The target is a HutD/Ves family protein from *Ferrovibrio* sp.

Target sequence: MKRRPAGDAAAGGGQKGGSRLIRLSDLQPQPWQNGGGVTYEIAADPPLRPGAPVNPKDLLWRVSRAEIRQDGPLSAFPGMTRWIVLLDGAGLTLSFAERGKLTLGETCKLEQFPGGSIAHCALLSGPCTVLNLFAHEELPMRVNLVHSRAPLPSLDHAIVSAHGVSLRLDERHVLNAAVAVV
Starting binder sequence: NLYNLTEEERKELRDELMEALERQRREGKSKEEVMVALFDVLDDFLDRNPGLPPESINEAYSIVEEVVELIE

Folding the sequences together gives this model.
């Protein structure tokens, strides 16, 4: 993303359009090859193309929702930072080859680790749903969970803008992920 | 504080978000359209303020969420 003076492009005064809404209920499921779960791709930079493979080398960031139905290996994405949030279900434990264990037993709690980590995922009790965010490790991505004091509108959406993505996790939590402008 | 927006930056952003909210309401826009417009304001704010540290960017997003709460 690049800086552009707001006044130069916007003669006559509107906000420039660029943000878009993604309806989460419209996302296409992508079953895993091992049968252990399903991924729903929400957004990425560069933008996702339906049916096209994602080339990890070209990816700046991506966010997806996953339904995890079986124990199994955690996919590794070297050169990326990974954030994970439990959205539903009893949760899971990630057993890392080199850094111990991480238990996701509480919904809407943000966890972060290197995306290239080698780990085994074990479900605590039945299937669960997680949000995954990956960003290139050199990208100054900041991820924040905001707790709303009042219940939020029930929106099944993500908002993608030039600087990142915002999405409702539940009635009280929003995840915001933004690339810092340097 | 190097990690937070200045008072002037907070006021500028909040004022622009509130103006956009009121404009969208006068035009009869849906809640979804209002939300998109608010994030367009945020995007323009970030473009005009390059070099904000990560905590300032997080604060800007939190201010947007405060205004989103007013949609209802």
């Amino acid at each position: 993303m690049k800086r552009r003076p707001a006044g130069d492009a916007a003669a006559g005064g509107g906000q420039k359009g660029g943000s878009r809404l993604i309806r989460l209920s419209d996302l296409q499921p992508q079953p895993w090859q091992n049968g252990g779960g399903v991924t729903y791709e929400i957004a990425a930079d560069p933008p996702l193309r339906p049916g096209a493979p994602v080339n990890p080398k070209d990816l700046l960031w991506r966010v997806s929702r996953a339904e995890i139905r079986q124990d199994g290996p955690l996919s590794a994405f070297p050169g990326m930072t990974r954030w994970i949030v439990l959205l539903d279900g009893a949760g899971l434990t990630l057993s890392f080859a080199e850094r111990g264990k991480l238990t996701l037993g509480e919904t809407c709690k943000l966890e972060q680790f290197p995306g290239g980590s080698i780990a085994h995922c074990a479900l605590l009790s039945g299937p669960c749903t997680v949000l995954n965010l990956f960003a290139h490790e050199e990208l100054p991505m900041r991820v924040n969970l905001v707790h709303s004091r009042a219940p939020l509108p029930s929106l099944d959406h993500a908002i993608v803008s030039a600087h990142g993505v915002s999405l409702r996790l539940d009635e009280r939590h929003v995840l915001n992920a933004a690339v810092a402008v340097v | 504080n190097l990690y937070n927006l200045t008072e002037e930056e907070r006021k500028e952003l909040r004022d622009e978000l509130m103006e956009a909210l009121e404009r969208q309401r006068r035009e009869g826009k849906s809640k979804e359209e209002v939300m998109v417009a608010l994030f367009d304001v945020l995007d323009d704010f970030l473009d005009r303020n390059p070099g904000l540290p990560p905590e300032s960017i997080n604060e800007a997003y939190s201010i947007v969420e405060e205004v989103v709460e007013l949609i209802e």

Every structure, contact and change in binding described here is the output of a computer model, and none of it should be taken as an experimental result.

The first variant is E32N + F39Y + L46Y, three substitutions along the binder's helix 2. Computed binding goes down, and the starting design stays the current lead. In that design, Glu32 packs against the target's Leu21, Phe39 against Ile159 and Ser166, and Leu46 against His163. The model no longer settles on a clear binding arrangement for the variant, so the new contacts cannot be read. One possible reason is that the added polar groups suit these packing positions poorly, but the three changes cannot be separated.

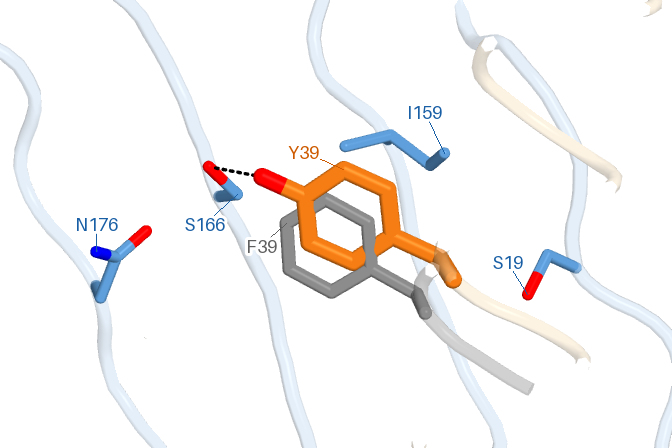
Close-up of F39Y, with the old side chain in gray, the new one in orange and the target's Ser19, Ile159, Ser166 and Asn176 in blue. Dashes in these pictures mark polar contacts in a single prediction; the text goes by what most predictions agree on, which may be fewer bonds.

Next comes M35R + D44L + V68F, with two substitutions on helix 2 and one on helix 3. This combination is strongly disfavored by the calculation, and the lead is unchanged. The original residues do little at the interface: Met35 only grazes the target's Ile159 and Arg168, Val68 only grazes Arg168, and Asp44 has no lasting contact. Lost contacts therefore don't explain so large a drop. Arg35 may be unwelcome because it brings a second positive charge near Arg168, but the model gives no dependable pose to check this against.

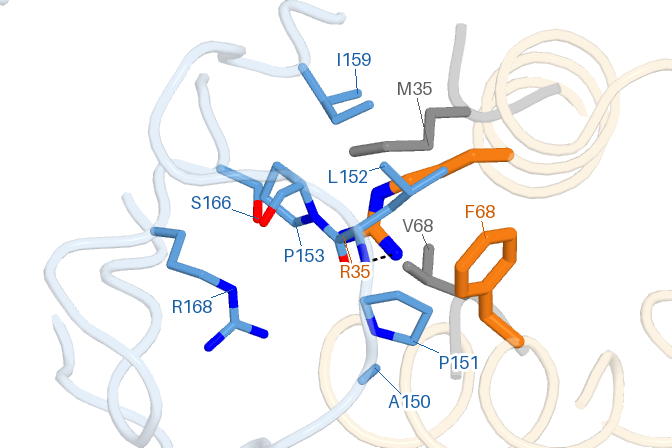
Close-up of M35R and V68F with the target's Ala150, Pro151, Leu152, Pro153, Ile159, Ser166 and Arg168.

The variant Y61R + E69R changes two positions on helix 3. Predicted affinity increases, and both substitutions are carried forward in a new lead. Tyr61 had packed on the target's Asn176 and Ala178. Arg61 instead hydrogen-bonds to Ser161 and Ser166 and packs on Gly164, Val165 and Asn176. Glu69 gives up its hydrogen bond to Ser148, and Arg69 packs on Ala150. The binder also shifts in its pose: Asp43 trades a hydrogen bond to His163 for ones to Ser19 and Ser161, and Glu65 loses its salt bridge with Arg168. Arginine's length and hydrogen-bonding capacity probably suit the serines around position 61, though the gain belongs to the pair.

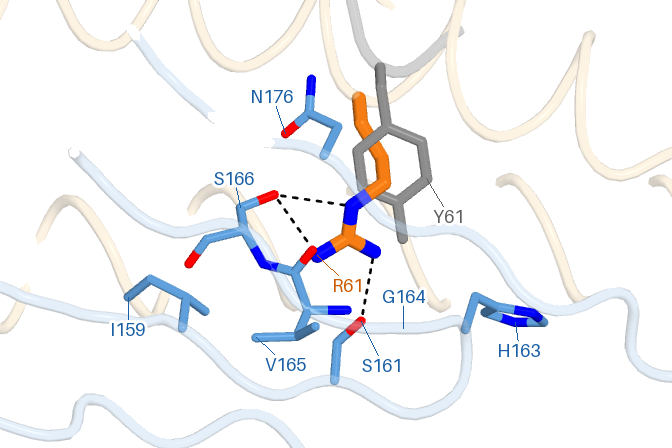
Close-up of Y61R with the target's Ile159, Ser161, His163, Gly164, Val165, Ser166 and Asn176.

D40F + P54M + R61N follows, touching helix 2 once and helix 3 twice. Computed binding falls sharply, so the current lead stands. In the lead, Asp40 hydrogen-bonds to both the side chain and the backbone of the target's Ser19, Pro54 packs on Arg142, Ala178 and Ala180, and Arg61 makes the contacts just described. No reliable pose emerges for the variant. Phenylalanine has no side-chain hydrogen-bonding group, so the loss of Asp40's links to Ser19 is a likely part of the problem. How much each change costs is unknown.

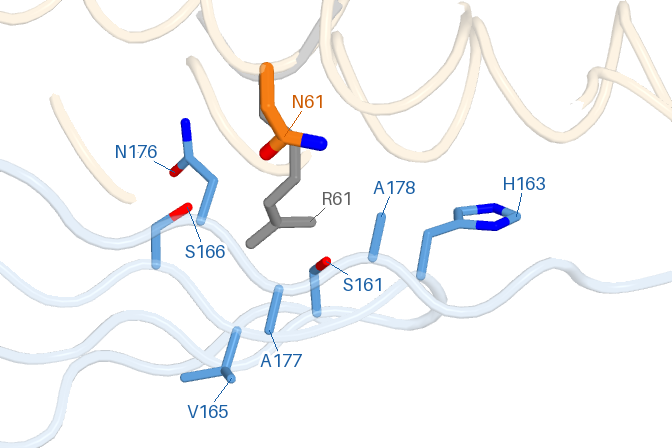
Close-up of R61N, the variant laid onto the earlier design's pose, with the target's Ser161, His163, Val165, Ser166, Asn176, Ala177 and Ala178.

A single substitution, N58D, comes next, in the middle of helix 3. It is disfavored by the calculation, and Asn58 stays in the lead. Asn58 hydrogen-bonds to the backbone of the target's Arg142 and Ala178 and packs on Asn144 and Asn176. Asp58 gains a salt bridge with Arg142 and a hydrogen bond to Asn144, but those backbone links disappear. Nearby, Arg61 loses its hydrogen bond to Ser161 and its packing on Val165. The new charge pairing apparently doesn't repay these losses.

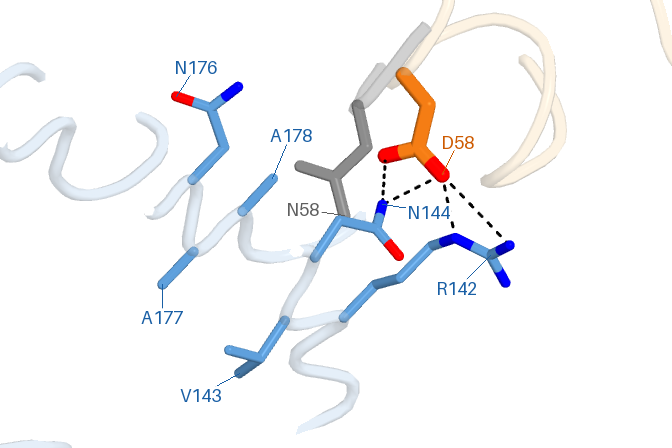
Close-up of N58D with the target's Arg142, Val143, Asn144, Asn176, Ala177 and Ala178.

In D47E + E55L, one substitution sits near the end of helix 2 and the other near the start of helix 3. Predicted affinity decreases, and neither is kept. Asp47 has a salt bridge with the target's Lys16, and Glu47 forms one with Arg4 instead. Glu55 packs on Arg142 and pairs with its charge, whereas Leu55 merely grazes it. Met35 and Val68 gain packing on Leu152, while Glu32 loses its salt bridge with Arg23, Phe39 its packing on Ser166 and Asn58 its packing on Asn144. Losing the negative charge opposite Arg142 is a plausible contributor.

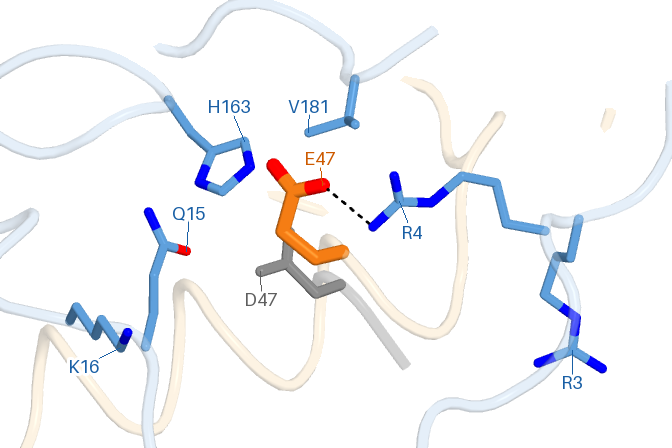
Close-up of D47E with the target's Arg3, Arg4, Gln15, Lys16, His163 and Val181.

E32I + E55K replaces two acidic residues, one on helix 2 and one on helix 3. The calculation disfavors it heavily, and the lead remains in place. Glu32 packs on the target's Leu21 and Arg23 and forms a salt bridge with Arg23, while Glu55 does the same kind of work at Arg142. The model finds no trustworthy pose for the variant. Lysine at 55 would place like charges together at Arg142, which probably hurts, though the share due to Ile32 is unresolved.

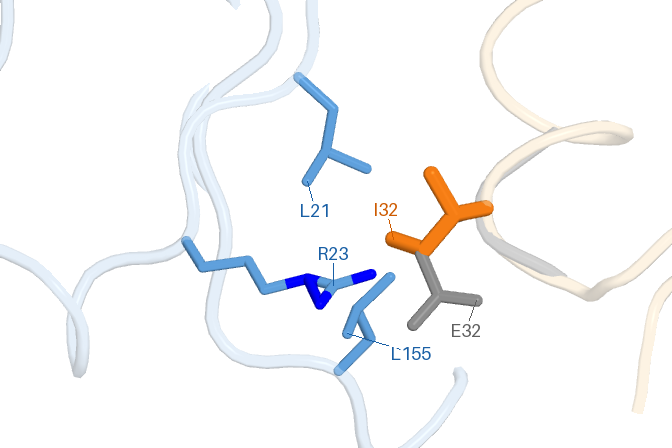
Close-up of E32I, the variant laid onto the earlier design's pose, with the target's Leu21, Arg23 and Leu155.

P54V + N58L + R69D makes three substitutions along helix 3. Computed binding goes up, and all three enter the new lead. Val54 packs on the target's Pro140, Met141, Arg142, Ala178 and Val179, a wider set than Pro54 reached. Leu58 gives up Asn58's side-chain hydrogen bonds but packs on Arg142, Asn144, Asn176 and Ala178, and its own backbone bonds to Asn176. Asp69 hydrogen-bonds to Ser148 and to the backbone of Arg149, where Arg69 had only packed on Ala150. Glu65 regains its salt bridge with Arg168, though Glu32 loses the one with Arg23 and Asp43 its hydrogen bond to Ser161. Added greasy packing at 54 and 58 may well help, but the three changes are not separated.

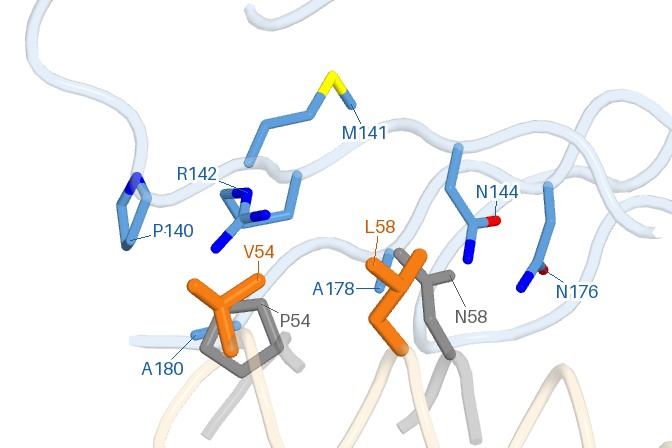
Close-up of P54V and N58L with the target's Pro140, Met141, Arg142, Asn144, Asn176, Ala178 and Ala180.

The variant L46F + L58F + R61M changes helix 2 once and helix 3 twice. It is disfavored by the calculation, and the lead is retained. Phe46 still packs on the target's His163, and Phe58 still packs on Arg142, Asn144 and Ala178 while adding Val143. The change at 61 is greater. In the current lead, Arg61 hydrogen-bonds to Ser161, Ser166, Asn176 and the backbone of Ala177, but Met61 only packs on Asn176. The pose shifts too, with Val54 losing Met141 and Ser62 its hydrogen bond to Asn176. Methionine cannot replace Arg61's hydrogen bonds, which is a likely reason for the drop.

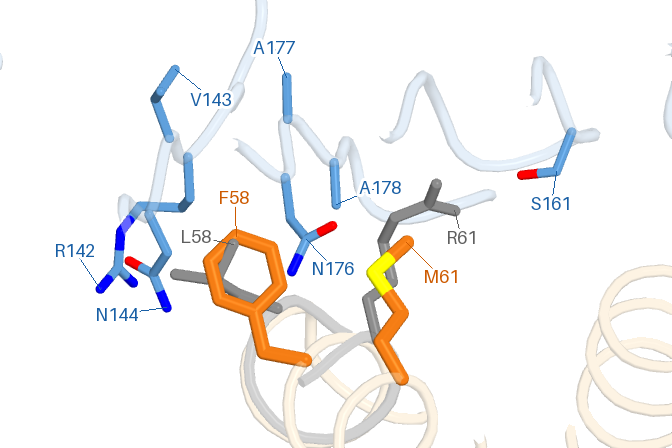
Close-up of L58F and R61M with the target's Arg142, Val143, Asn144, Ser161, Asn176, Ala177 and Ala178.

F39H + V54P pairs a helix 2 substitution with a return to the original proline on helix 3. Predicted affinity decreases, so Phe39 and Val54 both stay. Phe39 packs on the target's Ile159, Ser161 and Ser166, while His39 keeps only Ile159. Pro54 packs on Pro140, Arg142 and Ala180, without Val54's contacts to Met141, Ala178 and Val179. Asp43 recovers a hydrogen bond to Ser161 but loses one to the backbone of Ala162. Reduced packing at both positions fits the result, and neither can be singled out.

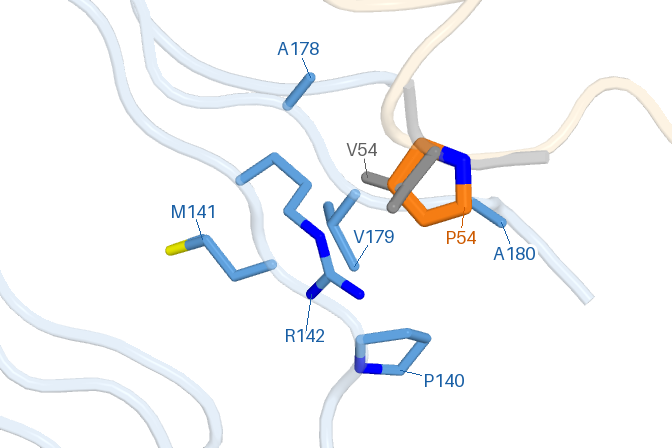
Close-up of V54P with the target's Pro140, Met141, Arg142, Ala178, Val179 and Ala180.

F39L + L46I keeps both helix 2 positions hydrophobic. Even so, computed binding drops a long way, and the current lead is unchanged. Leu39 packs on the target's Ser19 and Ile159, losing Ser161 and Ser166, while Ile46 still packs on His163. The more striking change is next door, where Asp40 loses its hydrogen bonds to the side chain and backbone of Ser19. Leucine is not aromatic and fills space differently from phenylalanine, which may disturb this patch, but Ile46 could also contribute.

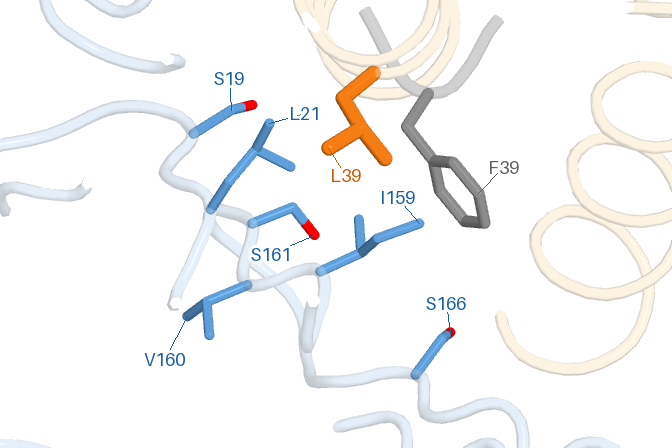
Close-up of F39L with the target's Ser19, Leu21, Ile159, Val160, Ser161 and Ser166.

D43W + V54L + R61N combines one helix 2 substitution with two on helix 3. The calculation disfavors it by a wide margin, and the lead holds. Asp43 hydrogen-bonds to the target's Ser19 and to the backbone of Ala162, Val54 packs across Pro140 to Arg142 and onto Ala178 and Val179, and Arg61 holds its hydrogen-bond network. With no credible pose for the variant, what replaces these contacts is unknown. Tryptophan is much bulkier than aspartate and lacks its charge, so it is probably a poor fit beside Ser19 and Ala162.

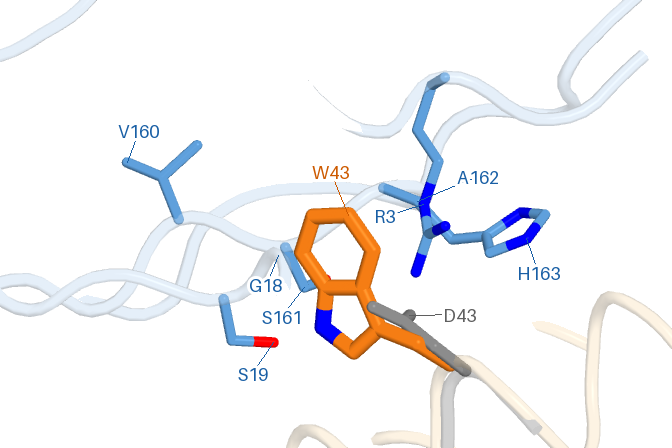
Close-up of D43W, the variant laid onto the earlier design's pose, with the target's Arg3, Gly18, Ser19, Val160, Ser161, Ala162 and His163.

Three aromatic residues arrive together in R23Y + L58F + R61F, the first on helix 1 and the others on helix 3. Computed binding goes down steeply, and none is adopted. Arg23 of the binder has no steady contact, and Tyr23 packs on the target's Ala11. Phe58 retains Arg142, Val143 and Asn144 but not Asn176 or Ala178. Phe61 packs on Asn176 and Ala178, without any of Arg61's hydrogen bonds. The pose shifts, and Val54 loses Met141, Ala178 and Val179. The loss of polar contacts at 61 is again a reasonable suspect.

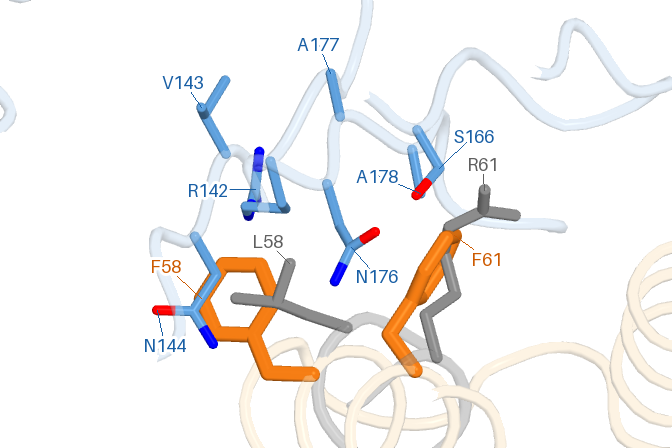
Close-up of L58F and R61F with the target's Arg142, Val143, Asn144, Ser166, Asn176, Ala177 and Ala178.

E55Q + L58T + V68Y places three substitutions on helix 3. It is strongly disfavored by the calculation, leaving the lead as it was. Glu55 forms the salt bridge with the target's Arg142, Leu58 packs on Arg142, Asn144, Asn176 and Ala178, and Val68 only grazes Arg168. The variant yields no pose worth interpreting. Glutamine is close to glutamate in size but neutral, so it cannot keep the salt bridge, a probable though not isolated cost.

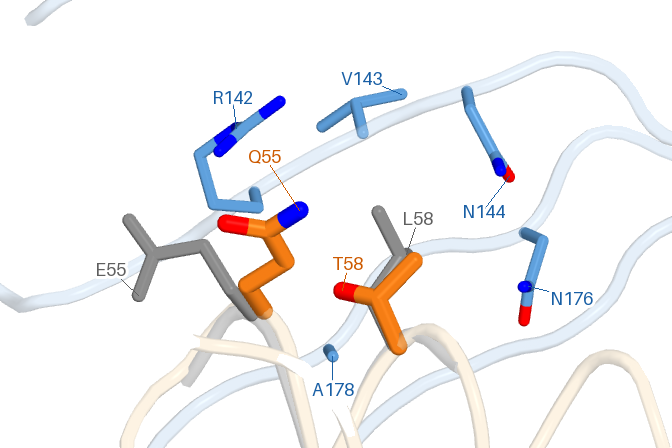
Close-up of E55Q and L58T, the variant laid onto the earlier design's pose, with the target's Arg142, Val143, Asn144, Asn176 and Ala178.

E32I + L46A + R61E spans helices 2 and 3. Predicted affinity decreases by a large amount, and the current lead survives intact. Glu32 now packs only on the target's Leu21, Leu46 packs on His163, and Arg61 bonds to Ser161, Ser166, Asn176 and the backbone of Ala177. The variant's pose is too uncertain to show what follows. Glutamate is shorter than arginine and probably cannot reach all of those partners, while Ala46 also offers less surface to His163.

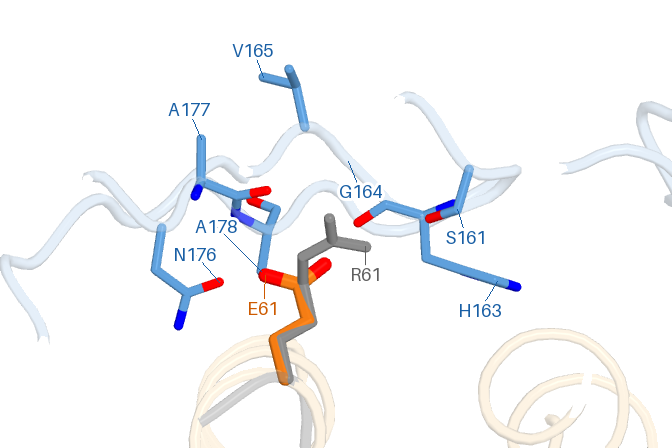
Close-up of R61E, the variant laid onto the earlier design's pose, with the target's Ser161, His163, Gly164, Val165, Asn176, Ala177 and Ala178.

E65H is a single substitution on helix 3. It is favored by the calculation and becomes the new lead. Glu65 hydrogen-bonds to the target's Ser166, packs on Val174 and has a salt bridge with Arg168. His65 keeps the first two contacts and drops the third. Elsewhere, Val36 gains packing on Leu21 and Arg61 a hydrogen bond to the backbone of Val165, while Phe39 loses Ser166. The improvement belongs to this substitution alone, but the contacts don't clearly explain it. They show only that the salt bridge to Arg168 is dispensable here.

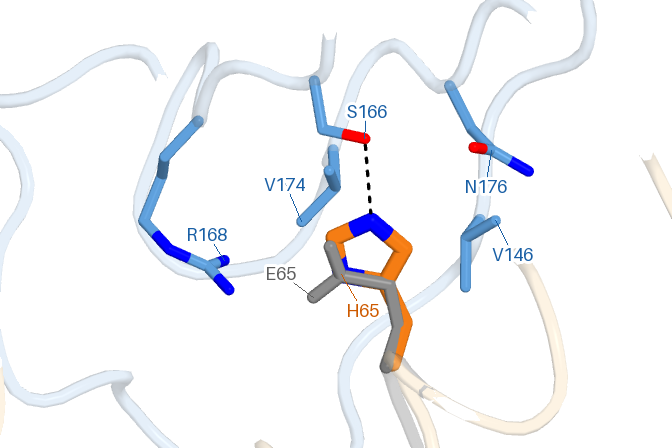
Close-up of E65H with the target's Val146, Ser166, Arg168, Val174 and Asn176.

I57V + R61F changes two helix 3 positions. Computed binding goes down, and both original residues remain. Ile57 packs on the target's His163, Ala178 and Ala180, but the smaller Val57 reaches only Ala178. Phe61 packs broadly, on His163, Gly164, Ser166, Asn176 and Ala178, yet makes no hydrogen bonds. Phe39 regains Ser166 and Asp47 bonds to His163, while Val54 loses Pro140 and Met141. Good packing at 61 seems not to make up for the missing polar contacts, though Val57 may share the blame.

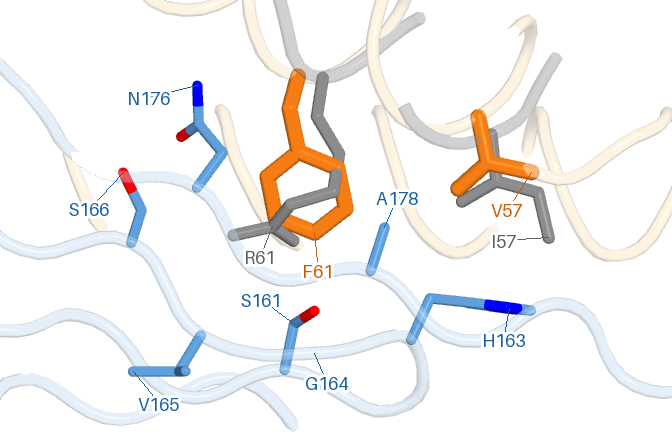
Close-up of I57V and R61F with the target's Ser161, His163, Gly164, Val165, Ser166, Asn176 and Ala178.

I57V + L58F + R61Q alters three helix 3 positions that lie close together. The calculation disfavors it strongly, and the lead is kept. Val57 just grazes the target's Ala178. Phe58 packs on the same residues as Leu58: Arg142, Val143, Asn144, Asn176 and Ala178. Gln61 packs on Asn176 and has none of Arg61's hydrogen bonds. The pose shifts, and Val54 loses Pro140, Met141 and Ala178. Glutamine is polar but shorter than arginine, so limited reach is a likely factor.

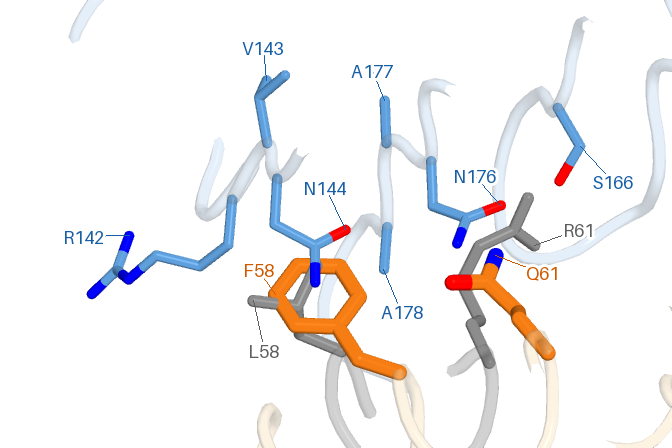
Close-up of L58F and R61Q with the target's Arg142, Val143, Asn144, Ser166, Asn176, Ala177 and Ala178.

The best design is therefore the E65H variant, which differs from the start by P54V + N58L + Y61R + E65H + E69D. Its predicted affinity is far higher than that of the starting design, and its modelled interface is confident.

Final binder sequence: NLYNLTEEERKELRDELMEALERQRREGKSKEEVMVALFDVLDDFLDRNPGLPVESILEARSIVHEVVDLIE

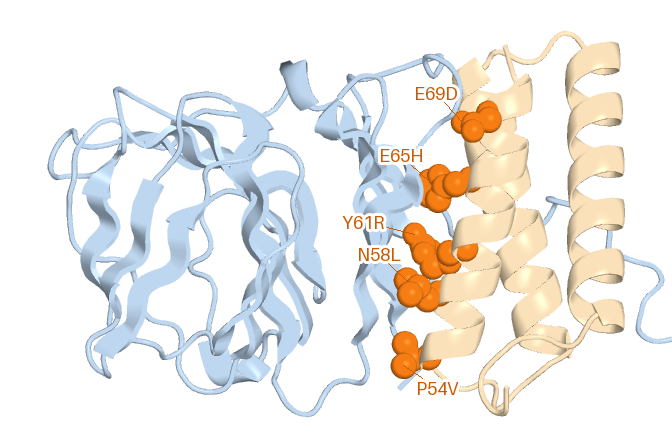
The whole final complex, with the target in pale blue, the binder in pale orange and the side chains that differ from the start as orange spheres.

What the predictions favor for this target is a helix 3 that combines hydrophobic packing with well-placed polar groups. Position 61 favors a long side chain rich in hydrogen bonds: arginine arrives in an improved variant, and asparagine, methionine, phenylalanine, glutamate and glutamine all appear in weaker ones, always alongside other changes. Position 55 favors a negative charge facing the target's Arg142, since leucine, lysine and glutamine each feature in a losing combination.

Positions 54 and 58 favor medium-sized hydrophobic residues, valine and leucine, against the surface from Pro140 to Asn144 and around Ala178. Aspartate at 58 is disfavored on its own evidence; phenylalanine and threonine there, and methionine, leucine or a return to proline at 54, fall only in company. Isoleucine at 57 looks better than valine, with the same caution. Histidine at 65 is favored in isolation, and a short acid at 69 can bond near Ser148, though its separate value is unknown.

On helix 2, the predictions favor keeping Phe39 against Ile159, Leu46 against His163, and the acids Asp40 and Asp43 near Ser19. Every replacement tried at these positions sits in a weaker variant, but never alone. The things to avoid are bulky or greasy residues in place of those acids, loss of the charge facing Arg142, and trading Arg61's hydrogen bonds for packing alone.